Mutational analysis of an antibody Fv designed against a HicA family toxin

The target was the toxin component of a bacterial toxin-antitoxin system, from the HicA family: MKSYISREIIKILKDNGWEETGESRGSHHYFVNPDKPESGKVTVPHPRKDIPIATVKAIFKQAGIQF

The starting Fv, numbered sequentially along each chain, was: VH: EVQLVQSGAEVKKPGESLKISCKGSGYTSTSYQIGWVRQMPGKGLEWMGMIRPVNNDIRYSPSFQGQVTISADKSITTAYLQWSSLKASDTAMYYCARRPSLFKKPEGDPWGQGTLVTVSS VL: DIVMTQTPLSSPVTLGQPASISCRSSQSLLLNGLFNLLSWLQQRPGQPPRLLIYKATNRASGVPDRFSGSGAGTDFTLKISRVEAEDVGVYYCMQSYGAQWTFGGGTKVEIK

Predicted structure:
Amino acid sequence: MKSYISREIIKILKDNGWEETGESRGSHHYFVNPDKPESGKVTVPHPRKDIPIATVKAIFKQAGIQF
Amino acid sequence: EVQLVQSGAEVKKPGESLKISCKGSGYTSTSYQIGWVRQMPGKGLEWMGMIRPVNNDIRYSPSFQGQVTISADKSITTAYLQWSSLKASDTAMYYCARRPSLFKKPEGDPWGQGTLVTVSS
Amino acid sequence: DIVMTQTPLSSPVTLGQPASISCRSSQSLLLNGLFNLLSWLQQRPGQPPRLLIYKATNRASGVPDRFSGSGAGTDFTLKISRVEAEDVGVYYCMQSYGAQWTFGGGTKVEIK
């Protein structure tokens, strides 16, 4: 199964207006988007070199990013 | 430190085209939002639209949709505002501005110095 | 569109006296329970706008402490505790909640 590096996911989020809050819970970092206030917070496990594709899909779905 | 430097004042006739620029410095990210704001003589501030250069995400105010074109060249950190056919009512000061950051103290969410556009016959 | 209603339109004040400017939004500007996405701008005569206050209450770098922002949700206030001659100009509130910006109509502060 193909996996993704967390830094790649974070770059895509930032390119789409998501800003890192600086808060974390364990390895999970939080992101918010002032352009999309209805989308709530998005979390990314970071740093990670091996994020399962199912988790990547869930992150992008919540962020409103076509995957 | 973040700076936005706009192109110089323009004097034009109705029907002429025009492209003005907003060059950013002091930052390397192209994910920041650059907005364009009009101020007609003696009036308030009006948001015209914005661009996020990294993904060419462009949004227009409904009042300006179809009236202007917003673009960017991210290789030189420059945003543009252009008209295909100027009207006398386009006479105004035009500002570019970067959106305020949520989580960093704004040492560079600045306003450009403005570009005065005068359109007269 | 989020409508920003700013009052008063004109605020003539005596030097050294306080000024207070109100801004009301047609909907809450509170992002995710975290921040109110409301800024205050100062435009001195003949100059571009300058950021004074961001996130409703935070002063930008180089802004004197006589400027303070308060409020949350839909009601916001800019106060100048003691107006100085250099404070003459037009003040705008600005919302950046969502994909569009909107501005209040402006308040002209002038010395009487």

All structures and binding effects reported here came from prediction rather than measurement.

The first variant combined H:V54K and H:L102R (H: and L: mark the heavy and light chains; target residues have no prefix). H:V54 had rested against D15, while H:L102 had touched E19 and P34 and hydrogen-bonded to E19 through its backbone. Predicted binding deteriorated sharply versus the parent sequence, meaning the best design so far, which was replaced only when a variant improved on it. No reliable binding mode emerged. Long cations may have fitted these sites poorly despite the nearby acids, but neither mutation was tested alone.

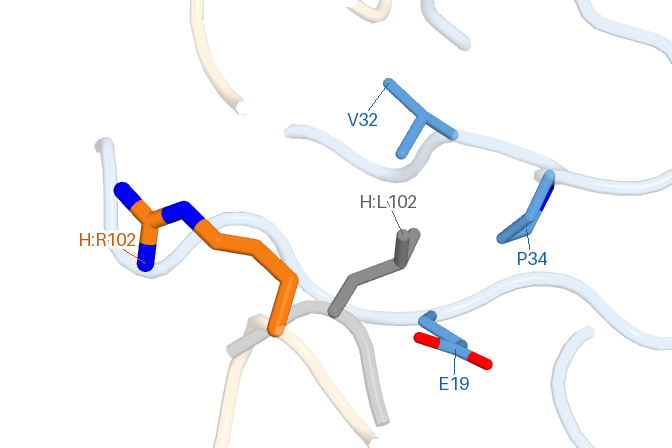
H:L102R with E19, V32 and P34, showing the old side chain in gray, the new one in orange and target residues in blue. Dashes in these pictures mark polar contacts in a single prediction; the text follows the consensus of the predictions, so the two can differ.

L:L31F enlarged a CDR-L1 leucine that lay against V32, P34 and P37. The prediction was essentially no difference. The phenylalanine kept those contacts and reached N33, but L:N32 lost its hold on P37 and G40, L:L37 left P34, and H:D57 approached the like-charged D35. The local gain was probably offset by these changes.

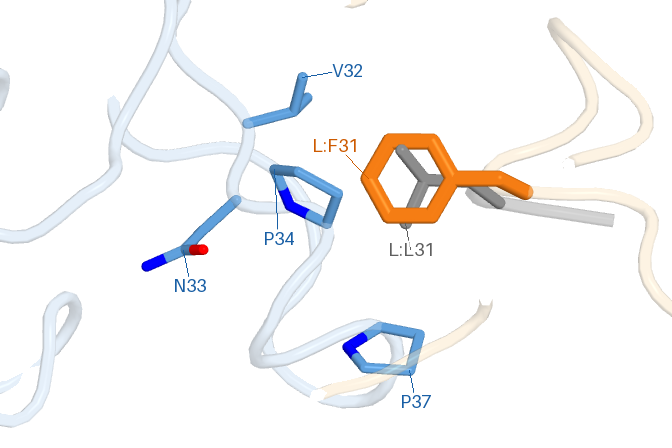
L:L31F beside target residues V32, N33, P34 and P37.

H:R52H, H:F103Y and L:Y97K were introduced together. H:R52 had formed a salt bridge with D35, H:F103 had covered E19, E20, T21 and V32, and L:Y97 had leaned on P37. With these mutations applied, computed binding went down steeply, and the Fv could not be placed with confidence. Histidine, shorter than arginine and mostly neutral, would be unlikely to preserve the salt bridge, although the other mutations may also have contributed.

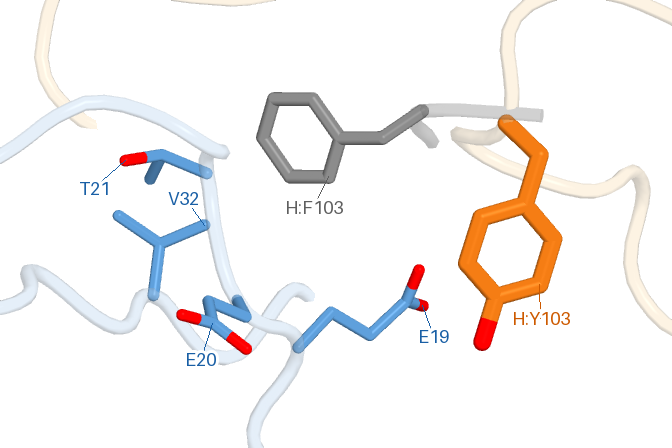
H:F103Y laid onto the pose of the parent sequence, with target residues E19, E20, T21 and V32.

The next variant joined H:S31W and L:G98Y to H:F103Y. H:S31 had only grazed K14 and D15, L:G98 had shared a backbone-to-backbone hydrogen bond with P34, and H:F103 had covered E19 to T21 and V32. Modelled binding deteriorated greatly against the parent sequence, leaving no dependable complex to inspect. Glycine lets backbones approach closely, so a tyrosine there may have obstructed P34, but its effect was not isolated.

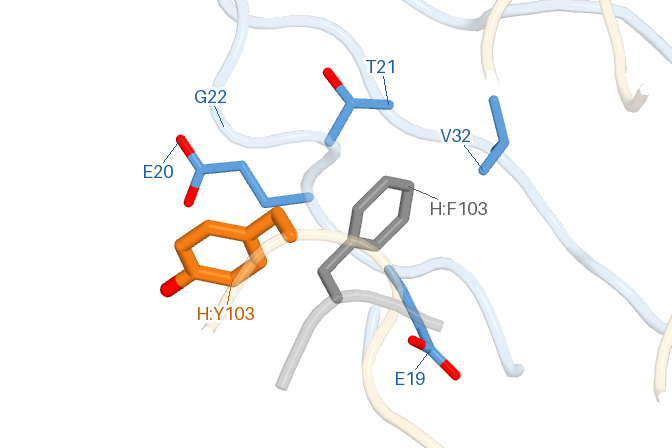
H:F103Y among target residues E19, E20, T21, G22 and V32.

H:R52K and H:N55G altered two CDR-H2 residues, the first paired with D35 and the second hydrogen-bonded to the D15 backbone. The prediction was far worse, with no trustworthy pose. Keeping a positive charge was therefore not enough in this combination. Lysine lacks the broad hydrogen-bonding group of arginine, and glycine removes the asparagine amide while loosening the loop, so either could have been responsible.

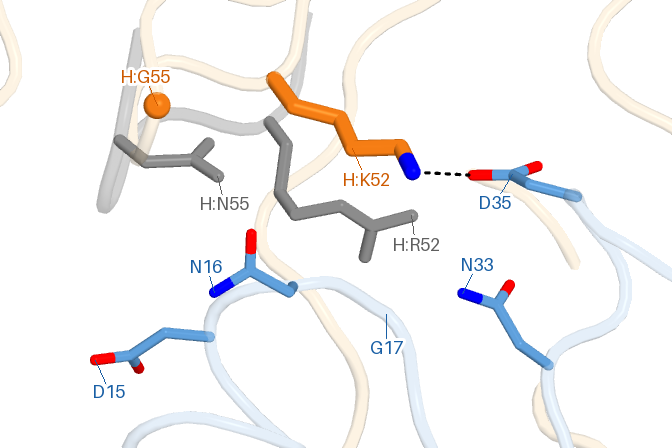
H:R52K and H:N55G with target residues D15, N16, G17, N33 and D35.

H:R52G and L:G98K changed the arginine that bridged to D35 and the glycine that bonded to P34. When both were applied, expected binding fell a long way, and the orientation of the Fv became uncertain. Glycine cannot form a salt bridge, and a lysine added on the other chain apparently did not compensate.

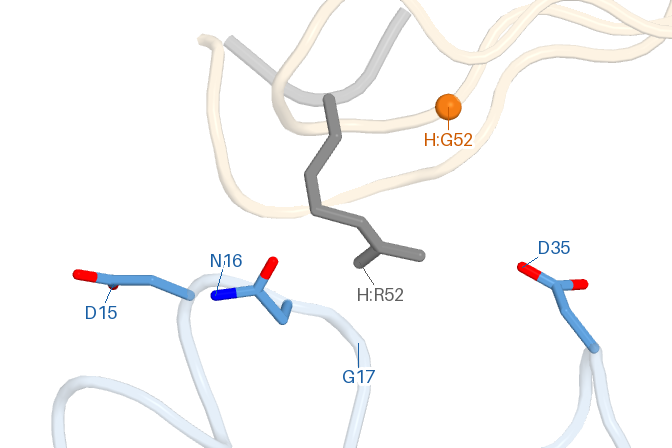
H:R52G near target residues D15, N16, G17 and D35.

L:L31K put a charge in place of the leucine contacting V32, P34 and P37. Predicted binding deteriorated relative to the parent sequence. The lysine merely brushed N33, K36 and P37, and L:N32 lost both its hydrogen bond to the P37 backbone and its contact with G40. This valine and proline surface seemed to prefer a nonpolar partner, consistent with its tolerance of phenylalanine.

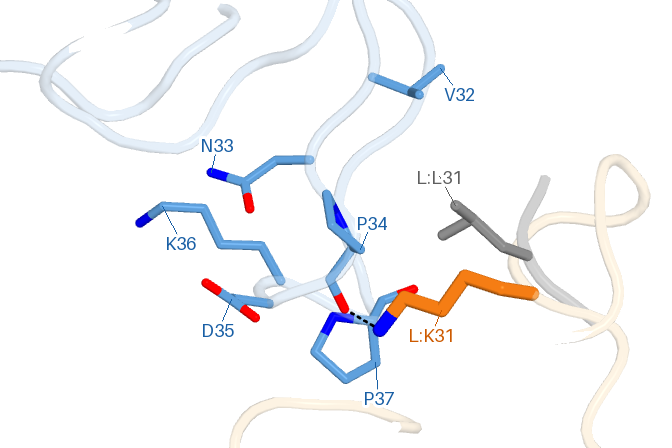
L:L31K alongside target residues V32 to P37.

H:S31D and H:S101Y replaced two serines with only marginal contacts, the former with K14 and D15 and the latter with E19. The computed result was about the same as before. The aspartate settled against K14 and the tyrosine against E19, while L:N32 lost its hydrogen bond to P37. The added packing may simply have balanced that loss, and neither mutation was retained.

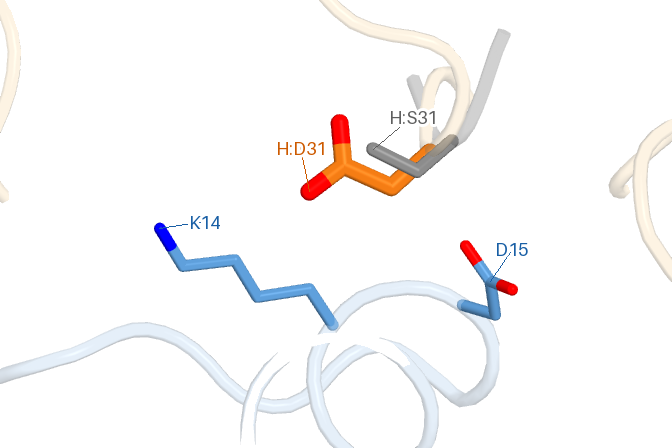
H:S31D next to target residues K14 and D15.

H:S101Y was then combined with H:L102N and L:Y97V. H:S101 had skimmed E19, H:L102 had engaged E19 and P34, and L:Y97 had lain on P37. With this set applied, modelled binding went down heavily, and no credible pose was found. Since H:S101Y had been tolerated in another pairing, the likelier causes were the polar replacement for leucine or the smaller side chain facing P37.

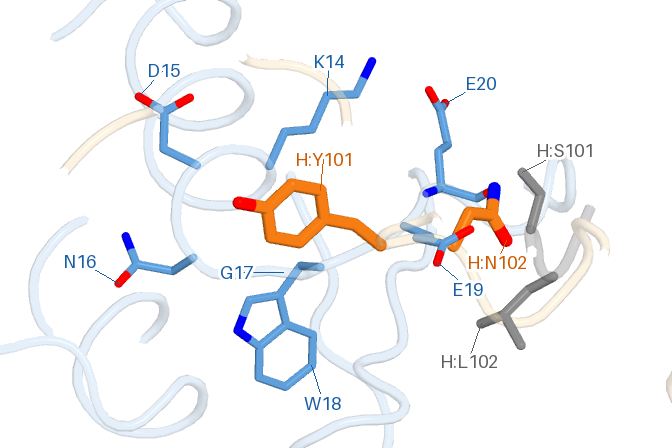
H:L102N and H:S101Y laid onto the pose of the parent sequence, with target residues K14 to E20.

L:F35V shortened a CDR-L1 residue that had no consistent contact with the target. Predicted binding improved over the parent sequence, and the mutation was carried forward. The valine made no lasting contact either, but L:L31 now reached N33 and L:L34 met K41. The benefit was presumably indirect, with the smaller side chain letting the loop settle more closely on the target.

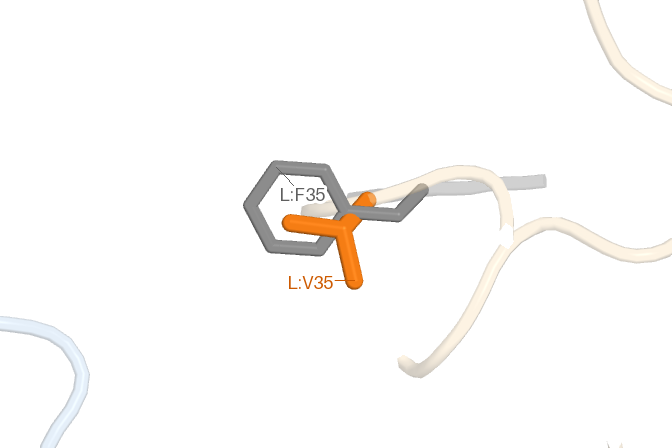
L:F35V, with no target residue near enough to be drawn.

On this background, H:P100L was paired with L:S96T. The CDR-H3 proline had made no regular target contact, and the CDR-L3 serine had only just reached P34. The prediction was better, and both mutations entered the parent sequence. The leucine grazed E19, the threonine remained at the edge of P34, and L:L34 gained contact with V32. These small changes did not clearly explain the improvement, and neither mutation could be credited alone.

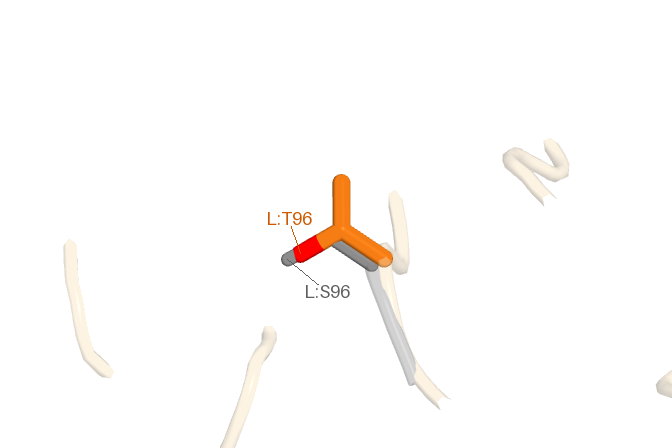
L:S96T, with no target residue close enough to appear.

H:M50N and H:R52Y replaced a methionine at the fringe of D35 and the arginine salt-bridged to it. Once they were applied, computed binding went down. The asparagine made no stable contact, whereas the tyrosine hydrogen-bonded to the K14 backbone and lay along D15, N16 and G17. H:N55 gained a hydrogen bond to N16, but L:L31 left N33 and L:A99 left D35. The new interactions apparently failed to repay the reduced engagement of D35.

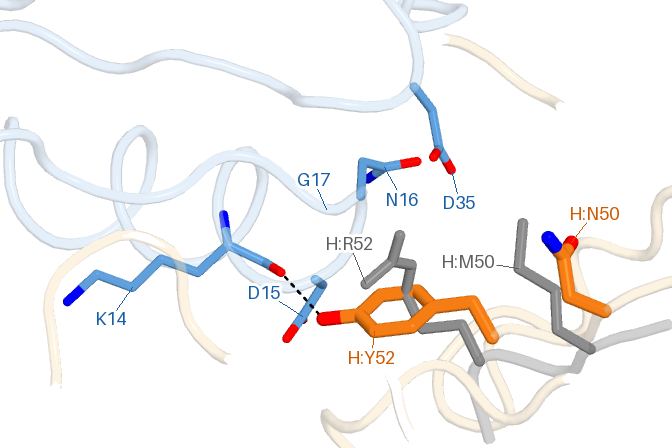
H:R52Y and H:M50N with target residues K14, D15, N16, G17 and D35.

H:F103T and L:L31I changed the ring spanning E19, E20, T21 and V32 and the leucine touching V32, N33, P34 and P37. Expected binding deteriorated versus the parent sequence. The threonine retained only T21, while the isoleucine kept all but N33. Hydrogen bonds from H:S101 to E19 and from L:N32 to P37 disappeared, H:L102 left P34, and H:D57 drew near D35. Loss of the broad aromatic surface was a plausible cause, though the isoleucine could have shared the blame.

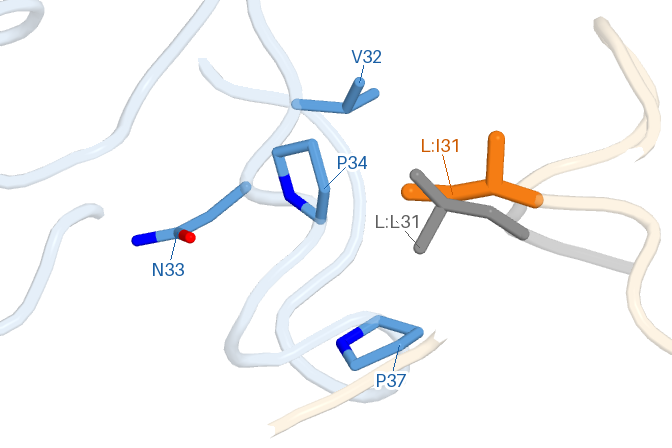
L:L31I facing target residues V32, N33, P34 and P37.

Another variant carried H:S31R, H:M50H and H:P53L. The serine had lightly touched K14 and D15, the methionine had skirted D35, and the proline had lacked a steady partner. The prediction was better, and all three were kept. The arginine formed a salt bridge with D15 and lay against K14 despite their like charges. The histidine remained marginal to D35, the leucine found no steady partner, and L:L31 lost N33. The salt bridge offered the most direct explanation, but the other two mutations may have helped by reshaping CDR-H2.

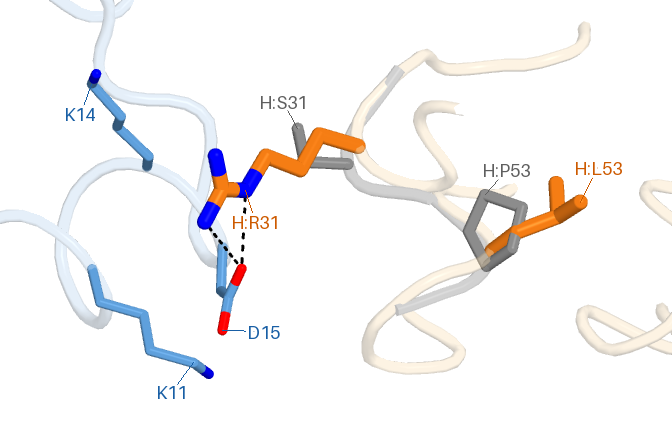
H:S31R and H:P53L near target residues K11, K14 and D15.

H:N55D and L:Y97R replaced the asparagine bonded to the D15 backbone and the tyrosine resting on P37. With both applied, modelled binding dropped sharply. The aspartate scarcely reached D15 and N16, while the new arginine still contacted P37. H:R52 gained G17, but L:L31 and L:L34 lost V32, and L:L37 lost P34. An aspartate side chain cannot donate a hydrogen bond and may have been repelled by D15, while L:R97 may have disturbed the light-chain packing.

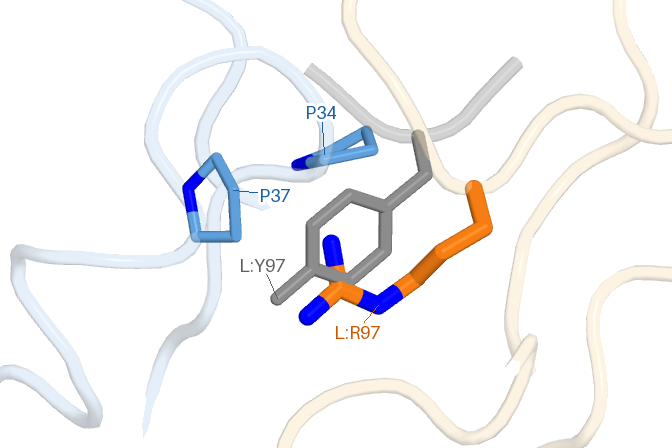
L:Y97R beside target residues P34 and P37.

L:L37Y substituted an aromatic ring for a CDR-L1 leucine that sat against P34. Predicted binding deteriorated compared with the parent sequence. The tyrosine still touched P34, but L:L31 lost V32, suggesting that the extra bulk displaced a neighbour without adding a useful interaction.

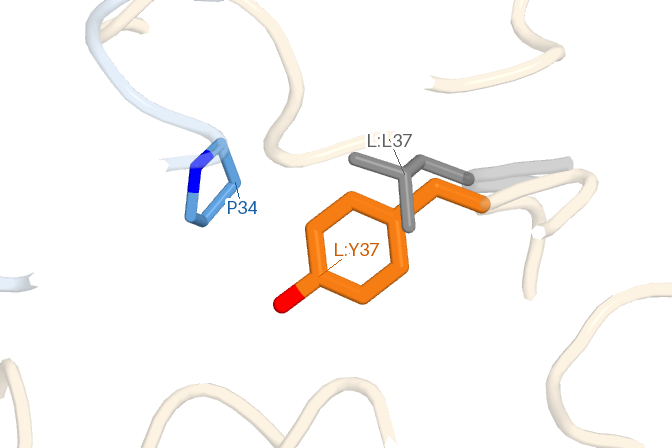
L:L37Y next to target residue P34.

The best design overall carried H:S31R, H:M50H, H:P53L, H:P100L, L:F35V and L:S96T. It had a confidently modelled interface and was predicted to bind far better than the starting Fv. Its sequence was: VH: EVQLVQSGAEVKKPGESLKISCKGSGYTSTRYQIGWVRQMPGKGLEWMGHIRLVNNDIRYSPSFQGQVTISADKSITTAYLQWSSLKASDTAMYYCARRLSLFKKPEGDPWGQGTLVTVSS VL: DIVMTQTPLSSPVTLGQPASISCRSSQSLLLNGLVNLLSWLQQRPGQPPRLLIYKATNRASGVPDRFSGSGAGTDFTLKISRVEAEDVGVYYCMQTYGAQWTFGGGTKVEIK

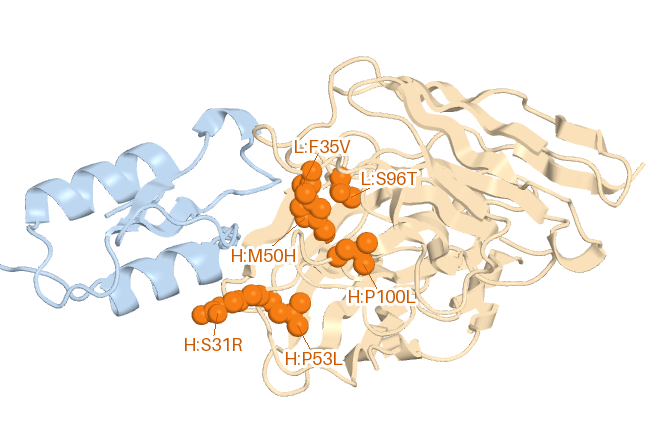
The whole final complex, with the target in pale blue, the binder in pale orange and side chains that differ from the start as orange spheres.

Taken together, the predictions favored a binder that met the acidic residues of the target with well-placed cations and hydrogen-bond donors. D35 was held by salt bridges from H:R52 and H:R99 and a hydrogen bond from H:Q33. D15 was engaged by H:R31, H:V54 and the amide of H:N55, and E19 by H:S101 and the backbone of H:L102. Every variant that replaced H:R52, H:N55 or H:L102 fared worse, although each also carried other mutations.

Across V32, P34 and P37, the predictions favored nonpolar side chains of suitable size. These were phenylalanine at H:103, leucines at H:102, L:31, L:34 and L:37, and tyrosine at L:97, with L:N32 and L:G98 hydrogen-bonding to the target backbone. Just outside the interface, valine was preferred to phenylalanine at L:35. Single mutations argued against lysine at L:31 and tyrosine at L:37, while combined mutations argued, less directly, against altering H:F103 or L:Y97, placing an acid at H:55, or building a large side chain onto L:G98.